# Antibody mutations at the surface of a STAS domain

Target, a STAS domain-containing protein from Planctomycetaceae: MSTLQCTEPQTSLRVIELLSLPSEEIDAQFRQMEEVEIIDFGHVESVTSWFIASLAKSLLERTSSSPELQIVSTTDQVQRTLTACGLSEFIN

Starting antibody Fv: VH: QVQLVQSGAEVKKPGASVKVSCKASGYTFTSHIMHWVRQAPGQGLEWMGNILLAFGFANYAEKFKNRVTMTRDTSISTAYMELSRLRSDDTAVYYCARNEKGISFAYWGQGTLVTVSS VL: DIVMTQSPLSLPVTPGEPASISCRSSQNLNDRNRRRKLEWYLQKPGQSPQLLIYKASNRASGVPDRFSGSGSGTDFTLKISRVEAEDVGVYYCFQSFRRQKTFGQGTKVEIK

Here is the predicted structure of the unmutated complex.
């Protein structure tokens, strides 16, 4: 596969696309974020506390080989929630 | 105004554990990441890990991963670092330091000297 | 793990002269997201460390303009255009590009 086809890692994760998934699938996506550079909150007005906790855990547990990611396209409400939870350093 | 006040100096025997506290004031405690950094006498700074204070999730430096625990008590705005199975080369000043956006160590505690000797 | 290597480790200076401290990373700290999470700290004798520079080149509040930071990738530099007596102490670079965060070994600046 890698020798015969382009294998580009996903660099952007769109939160709106995650919110339709079961919670265990969302958690699995966050655990696989090692090459993700951007978490895009476009069209997202609010998120559950569980979602924020799952994201926070993954952000803190990323390996040293991965670039530090950014959270973008947040509404004021989402931005306030992330800031209250100590995640402001990830907001672009 | 932001203040980080650490617990007092401690003297420990090899094999014991030490738990250093860091009490925060002047800001919303849970809106930040707290780091722990140590400095052996005459040596450089060494990052030990950090904790996301809202959730209590911690990330430890590999060197300390099996001996360090970082916790907090949000009801008293206090972070803790516990180092177990102490040895003489754990003699150091231990600092807590709070982040700001774009800055890892914006505010520092005064340091806590831990001396490990027989 | 990323090793941050400072040079020189000891820097005796004459007041009024420039000083330059190098910090090199063992891995390319690629700034794809333009975050440049490289910081410089000064520890004066008997004190807790204090922030000088964040994001590689931004001076912290209250830091004199004789201090400047630059660099990207693997090579970062702190410059003091004219060293003053109050600038003595140990200077550390710190990378926060990765989850495993690391300091350089420190550069002791002292008056000769």

The site comprised helical stretches of the target around Ile52 to Glu61 and Thr83 to Glu89, together with the loop from Arg62 to Glu68. The heavy chain (HC) lay against the helices, and the light chain (LC) lay mainly along the loop. Numbering is sequential along each chain, and residues without an HC or LC label belong to the target.

All structures and effects on binding described here were computed, and none was measured in a laboratory. Each round was compared with the working design, the best one up to that point.

## The CDR3 loops and their neighbours

Round 1 combined LC Gln27 to Phe with LC Arg99 to Lys and gave a large predicted loss. LC Gln27 had no steady contact, whereas LC Arg99 had hydrogen-bonded to the Leu60 backbone and packed against Arg62 and Thr63. The variant could not be placed reliably, and neither mutation could be blamed individually.

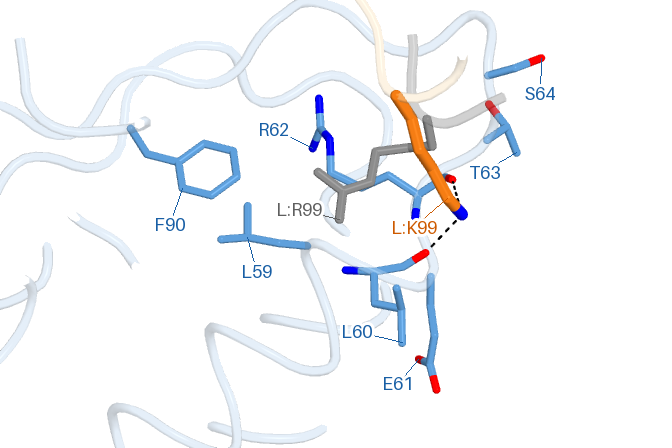
LC Arg99 to Lys near Leu60, Arg62 and Thr63, with the old side chain in gray, the new one in orange and target residues in blue. In every panel, a dashed line is a polar contact in that particular model; some don't hold up in repeat predictions, and the text doesn't count them.

In round 2, HC Lys101 to His and LC Arg98 to Ser left predicted affinity about level. The histidine still lay against Ser88 and bonded to its backbone in place of that of Ile91. The serine gave up the arginine's hold on Ser64 and only grazed Ser66 and Glu68. Other light-chain contacts were both gained and lost, which may have evened out. The starting design was retained.

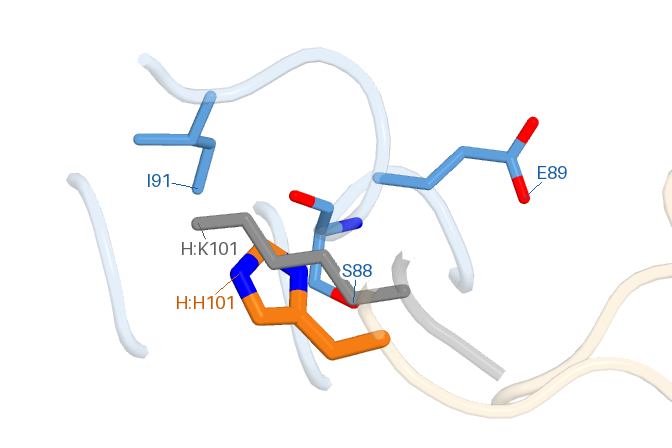
HC Lys101 to His beside Ser88, Glu89 and Ile91.

## CDR-H2 and the helical face

HC Phe55 to Ile, in round 3, scored far below the working design. The phenyl ring had covered Ile52, Ala53, Ala56 and Cys85, and no dependable complex emerged without it. Isoleucine is also hydrophobic, but its short, branched shape probably could not span this patch as a flat ring did.

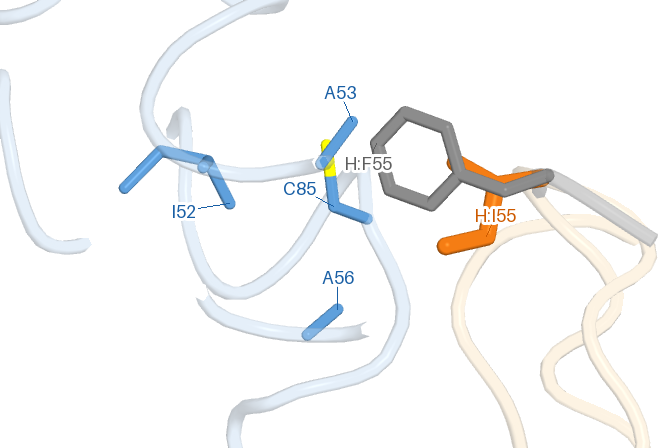
HC Phe55 to Ile with Ile52, Ala53, Ala56 and Cys85.

Round 4 paired HC Leu52 to Asp with LC Arg32 to Tyr, and predicted affinity fell sharply. The leucine had rested on Gly86 and Leu87, and the arginine had formed a salt bridge with Glu37. The new binding mode was uncertain. Putting a charge against a nonpolar surface and removing an ion pair were both plausible costs.

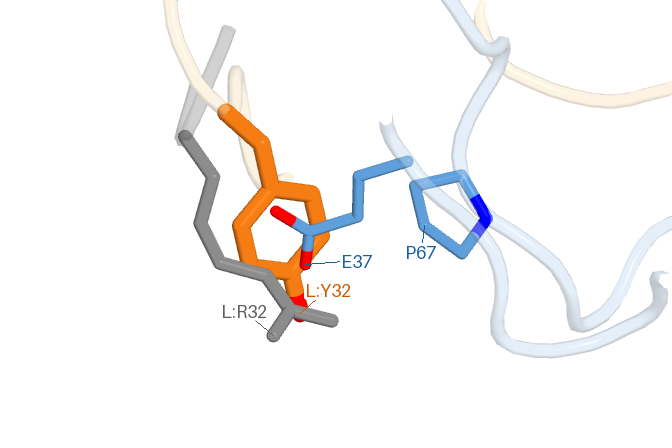
LC Arg32 to Tyr near Glu37 and Pro67, with the variant laid onto the earlier pose.

## The light chain around Glu37 and Glu68

Round 5 introduced HC Thr30 to Gln, LC Arg32 to His and LC Arg99 to Tyr, with essentially no predicted change. HC position 30 remained at the fringe of Ala84 to Gly86. The histidine replaced the Glu37 salt bridge with a hydrogen bond. The tyrosine left Leu60 and Thr63, packed against Leu59, Arg62, Glu68 and Phe90, and bonded to the Leu69 backbone. Its broader packing may have offset the lost ion pair, but the mutations were not kept.

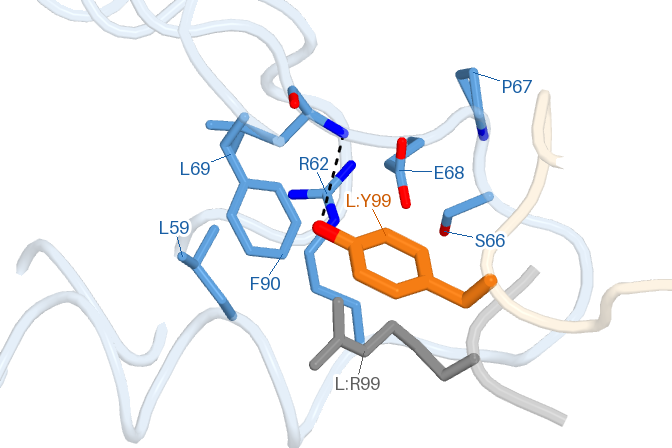
LC Arg99 to Tyr among Leu59, Arg62, Glu68, Leu69 and Phe90.

LC Asn33 to His scored about even with the working design in round 6. The asparagine had simply touched Gln70, while the histidine also hydrogen-bonded to it and reached Ile38. However, LC Arg35 and LC Lys37 lost contacts with Glu68, so the local benefit appeared to be cancelled nearby. The asparagine stayed.

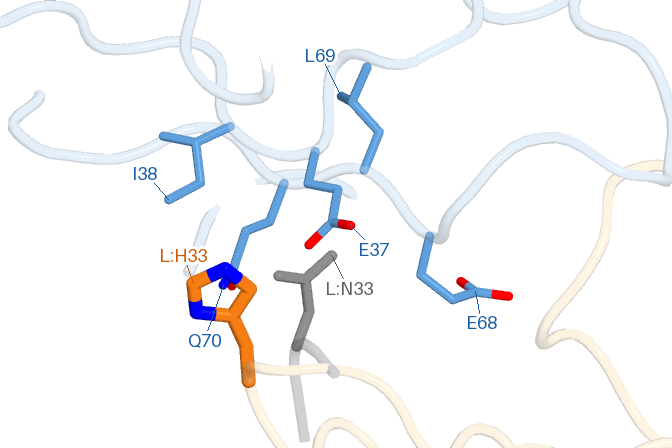
LC Asn33 to His beside Ile38, Glu68 and Gln70.

## Residues flanking the helical contact

A large predicted loss followed HC Asn50 to Glu and HC Leu52 to Gly in round 7. The asparagine had only brushed Leu60, and the leucine had covered Gly86 and Leu87. No trustworthy arrangement was found for the variant. Glycine probably left a gap, and glutamate may have brought an unpaired charge close to a hydrophobic side chain.

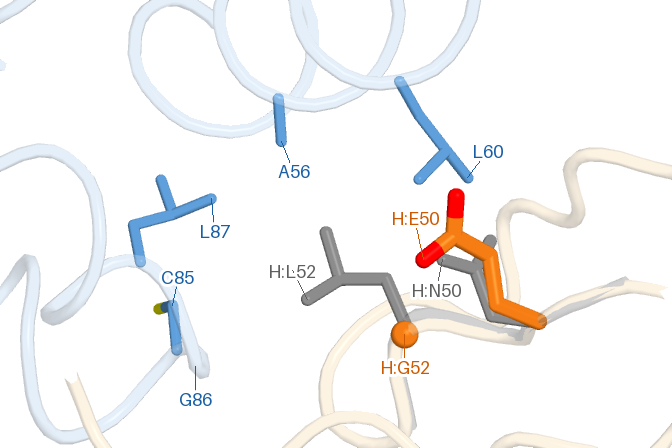
HC Leu52 to Gly and HC Asn50 to Glu near Leu60, Gly86 and Leu87, with the variant laid onto the earlier pose.

## CDR-L1, CDR-L3 and CDR-H1

Round 8, LC Asn30 to Ser with LC Phe97 to Tyr, scored far below the working design and yielded no reliable pose. LC Asn30 had no lasting contact with the target, and LC Phe97 was only marginally in touch with Glu68. The contacts therefore did not explain the result.

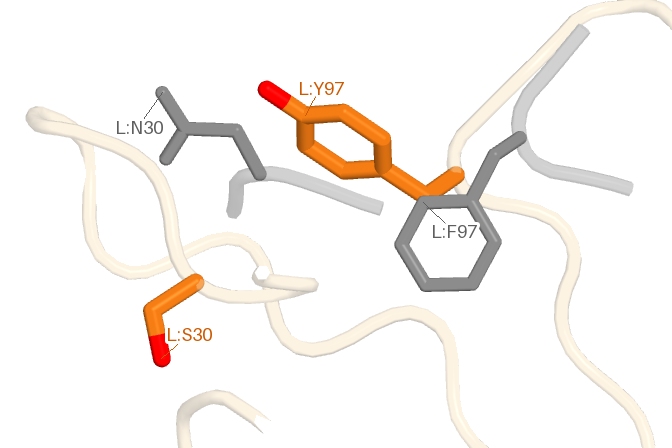
LC Phe97 to Tyr and LC Asn30 to Ser, with no target residue close enough to be drawn.

In round 9, HC Thr30 to Ile, LC Arg32 to Lys and LC Phe97 to Tyr lowered predicted affinity steeply. The threonine had been peripheral, and lysine preserved the charge that had paired with Glu37, yet the complex became uncertain. The tyrosine was shared with round 8, which made its added hydroxyl a suspect, although it was never tested alone.

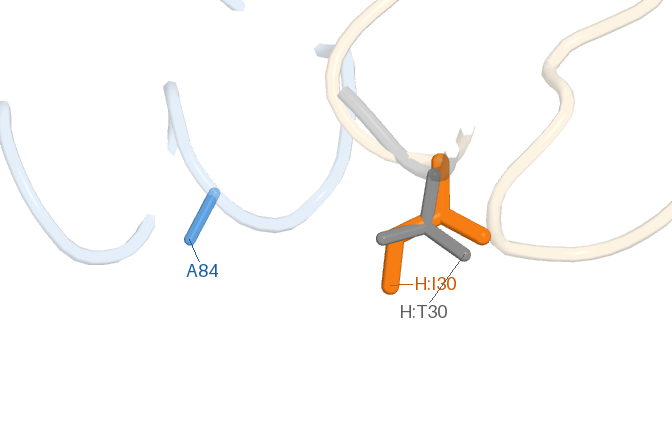
HC Thr30 to Ile beside Ala84.

HC Ser31 to Asn, the only mutation in round 10, produced a large predicted loss. The serine had sat against Ala84 and hydrogen-bonded to its backbone, and the variant had no well-defined placement. Asparagine can also form hydrogen bonds, but its bulkier amide probably did not fit so close to the helix.

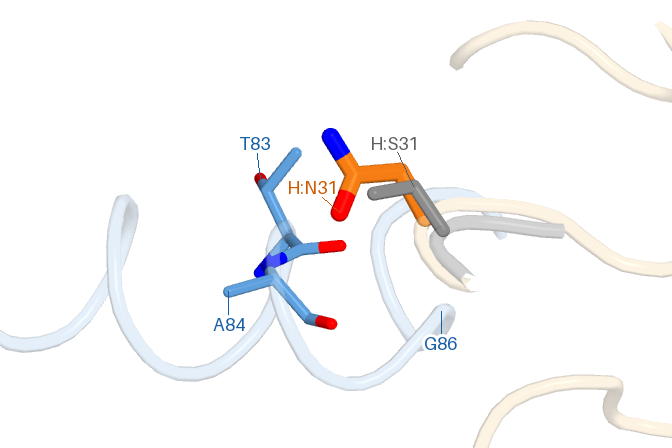
HC Ser31 to Asn near Thr83, Ala84 and Gly86.

## The CDR3 contacts at Ile91 and Leu60

Round 11 changed HC Lys101 to Arg, and predicted affinity fell. The lysine had lain along Ser88 and reached the Ile91 backbone, whereas the arginine variant could not be positioned with confidence. Since the charge was conserved, and histidine had been tolerated in round 2 alongside another mutation, the length or shape of arginine was the likelier problem.

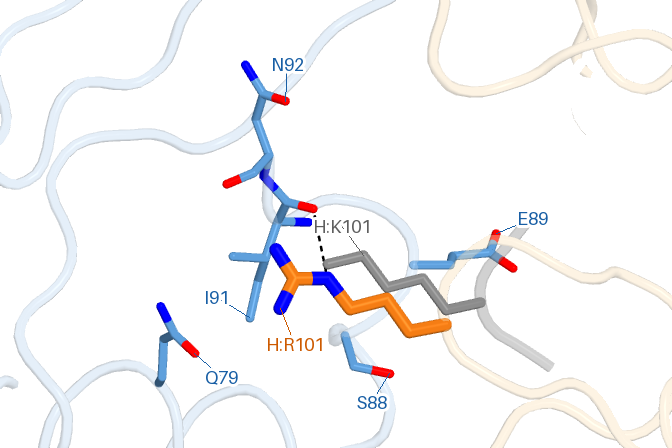
HC Lys101 to Arg beside Ser88, Glu89 and Ile91.

Round 12 changed LC Arg99 to Met, and predicted affinity rose. The arginine's bond to the Leu60 backbone and its contacts with Arg62 and Thr63 gave way to packing against Leu60 and Glu68. HC Ile33 also reached Phe90, HC Glu62 bonded to Ser64, and LC Lys101 formed a salt bridge with Glu68, while LC Arg35 stopped packing there. A slimmer, flexible side chain may have let the surrounding residues settle more closely. This variant became the working design.

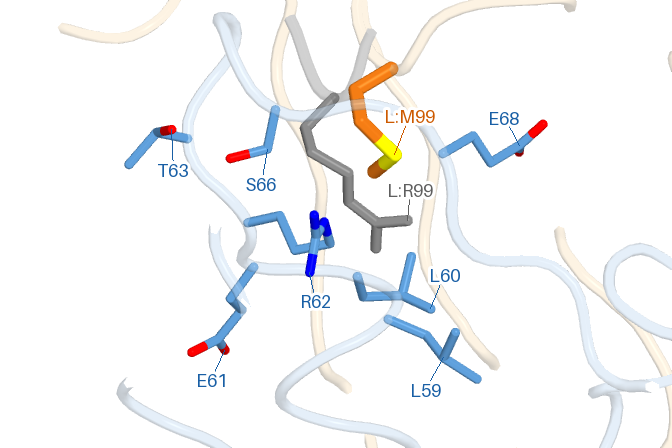
LC Arg99 to Met among Leu60, Arg62, Thr63 and Glu68.

## The Ile52 patch and the Arg62 loop

With HC Phe55 to His, round 13 scored far below the working design. No convincing pose replaced the packing on Ile52, Ala53, Ala56 and Cys85. Histidine kept a flat ring, but a smaller and more polar one, suggesting that this patch needed hydrophobic area as well as flatness.

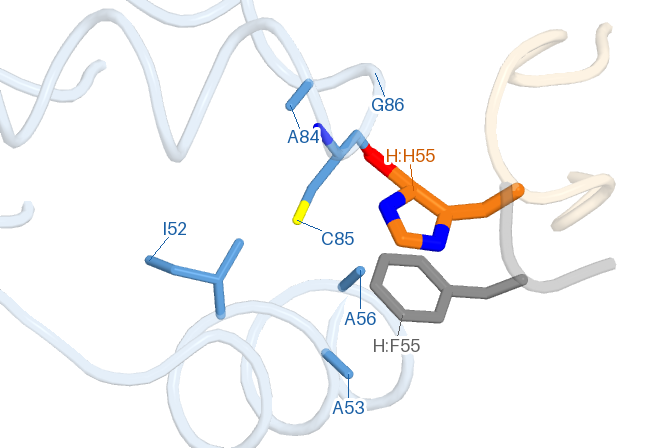
HC Phe55 to His facing Ile52, Ala53, Ala56 and Cys85.

Round 14 combined LC Arg35 to Lys with LC Arg98 to Pro for a predicted gain. LC position 35 moved from Gln70 and Asn92 to Glu68, a suitable neighbour for a positive side chain. LC Arg98 had by then lost steady contact, and the proline lightly touched Leu60 and Arg62.

The antibody also shifted on the target. HC Asn59 and HC Lys101 gained backbone bonds to Leu60 and Ile91, respectively, and HC Phe57 traded Leu60 for Ala53. HC Ile33 left Phe90, and HC Leu52 left Leu87. Proline may have stiffened its loop, but the two contributions could not be separated. Both mutations were carried forward.

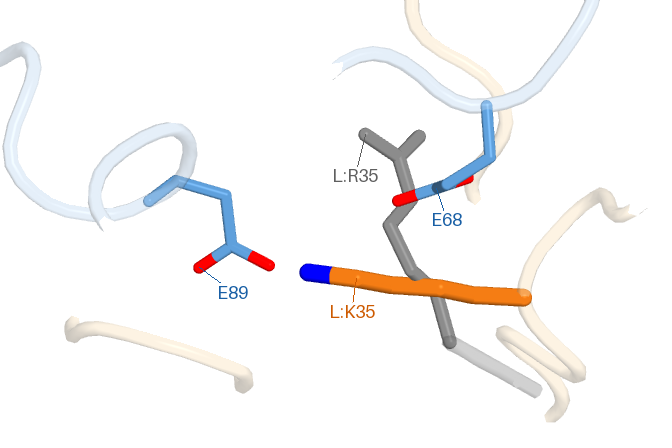
LC Arg35 to Lys near Glu68 and Glu89, with the old binder laid onto the new pose.

## CDR-H2 and the light-chain contacts at Ser64

In round 15, HC Leu52 to Asn, HC Lys101 to Val and LC Arg34 to Tyr caused a large predicted loss. The leucine had packed on Leu60 and Gly86, the lysine had bonded to the Ile91 backbone, and the arginine had bonded to that of Ser64. With all three replaced, the placement was unreliable. Valine has no side-chain hydrogen-bond donor and asparagine offers little nonpolar surface, so several causes were possible.

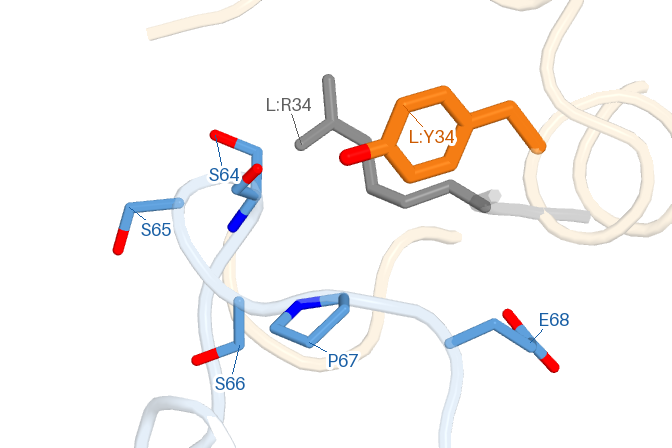
LC Arg34 to Tyr along Ser64 to Glu68, with the variant laid onto the earlier pose.

Predicted affinity dropped markedly in round 16 with HC Phe55 to Tyr, LC Arg34 to Val and LC Pro98 to Thr. The tyrosine retained Ala53, Ala56 and Cys85 but lost Ile52. The valine gave up the Ser64 bond and only skimmed Glu68, while the threonine exchanged light contact with Leu60 and Arg62 for equally light contact with Ser64. The pose shifted, and the bonds from HC Asn59 to Leu60 and LC Gln27 to Ser64 disappeared. Contacts thinned on both chains, so the tyrosine hydroxyl was only one possible cause.

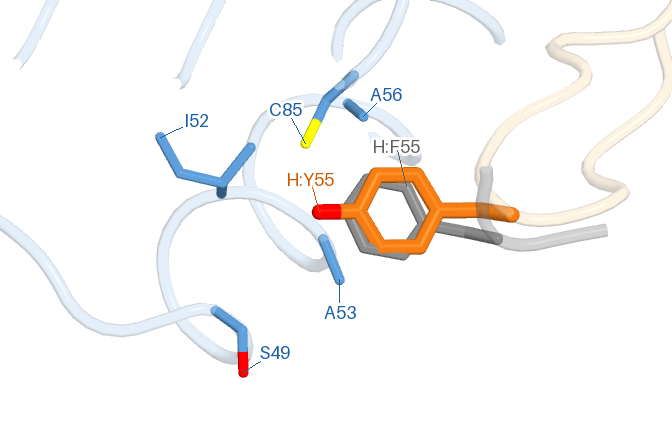
HC Phe55 to Tyr with Ser49, Ile52, Ala53, Ala56 and Cys85.

Round 17, HC Phe55 to Leu with LC Asn33 to Asp, scored far below the working design, and its pose was unresolved. Leucine removed the ring from the Ile52 patch, echoing the isoleucine of round 3. The aspartate also put a negative charge where the asparagine had grazed Glu68, which may have added repulsion.

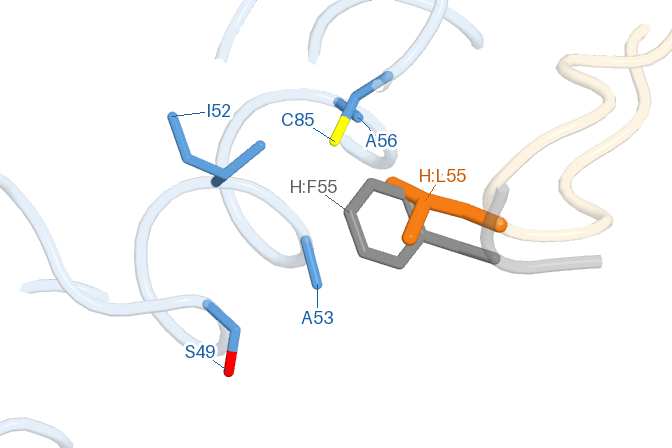
HC Phe55 to Leu facing Ile52, Ala53, Ala56 and Cys85.

Round 18 brought together HC Ala58 to Thr, LC Gln27 to Phe and LC Met99 to Lys, and predicted affinity rose. HC position 58 made no steady contact before or after. The phenylalanine packed on Ser64 in place of the glutamine's hydrogen bond. In the shifted pose, the methionine had lain against Glu61, Arg62 and Thr63. The lysine kept Glu61 and Thr63, and its backbone bonded to that of Arg62. Its charge may have suited Glu61, although no salt bridge was seen.

All three mutations were kept, and none could be credited alone. The same two light-chain residues had accompanied a large predicted loss in round 1, suggesting that their value depended on the other mutations or the altered pose.

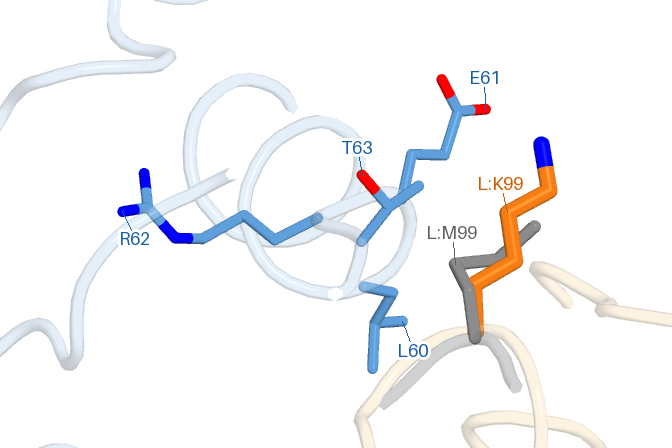
LC Met99 to Lys beside Leu60, Glu61, Arg62 and Thr63.

## The resulting interface

The round 18 design was the best overall, with predicted affinity far above the start and a confidently modelled interface. It differed from the start by HC Thr58 and by LC Phe27, Lys35, Pro98 and Lys99.

Final antibody Fv: VH: QVQLVQSGAEVKKPGASVKVSCKASGYTFTSHIMHWVRQAPGQGLEWMGNILLAFGFTNYAEKFKNRVTMTRDTSISTAYMELSRLRSDDTAVYYCARNEKGISFAYWGQGTLVTVSS VL: DIVMTQSPLSLPVTPGEPASISCRSSFNLNDRNRKRKLEWYLQKPGQSPQLLIYKASNRASGVPDRFSGSGSGTDFTLKISRVEAEDVGVYYCFQSFPKQKTFGQGTKVEIK

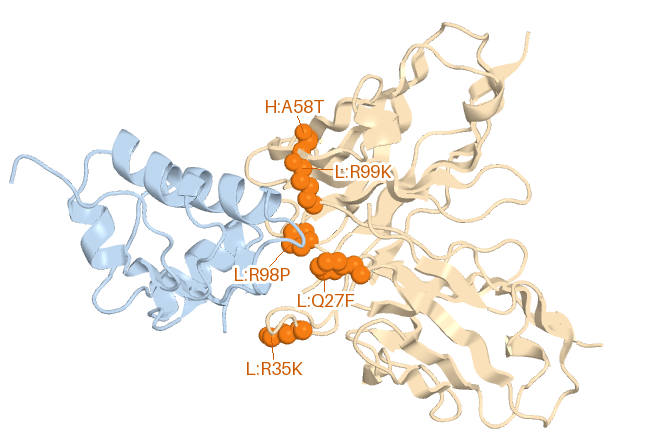
The whole final complex, with the target in pale blue, the binder in pale orange and side chains differing from the start as orange spheres.

On the helical face, the predictions favored a nonpolar aromatic ring at HC position 55, covering Ile52, Ala53, Ala56 and Cys85, and a small hydrogen-bonding serine at HC position 31 against Ala84. They were consistent with a hydrophobic HC Leu52 on Leu60 and Gly86, although that position was never changed alone. HC Phe57 extended the packing, HC Asn59 bonded to the Leu60 backbone, and lysine was preferred to arginine at HC position 101 beside Ser88 and Ile91.

Along the loop, the favored design paired positive side chains with acidic ones: LC Arg32 with Glu35, and LC Lys37 with Glu68. LC Arg34 bonded to the Ser64 and Ser66 backbone, LC Phe27 and Phe97 packed on Ser64, and LC Pro98 and Lys99 followed Glu61 to Thr63. All the predicted gains involved this light-chain side, where the preferred residue depended on context.

The predictions argued against aliphatic or more polar replacements for HC Phe55 and against enlarging HC Ser31. Less directly, they disfavored a polar residue or glycine at HC position 52 and tyrosine at LC positions 34 and 97 or valine at LC position 34.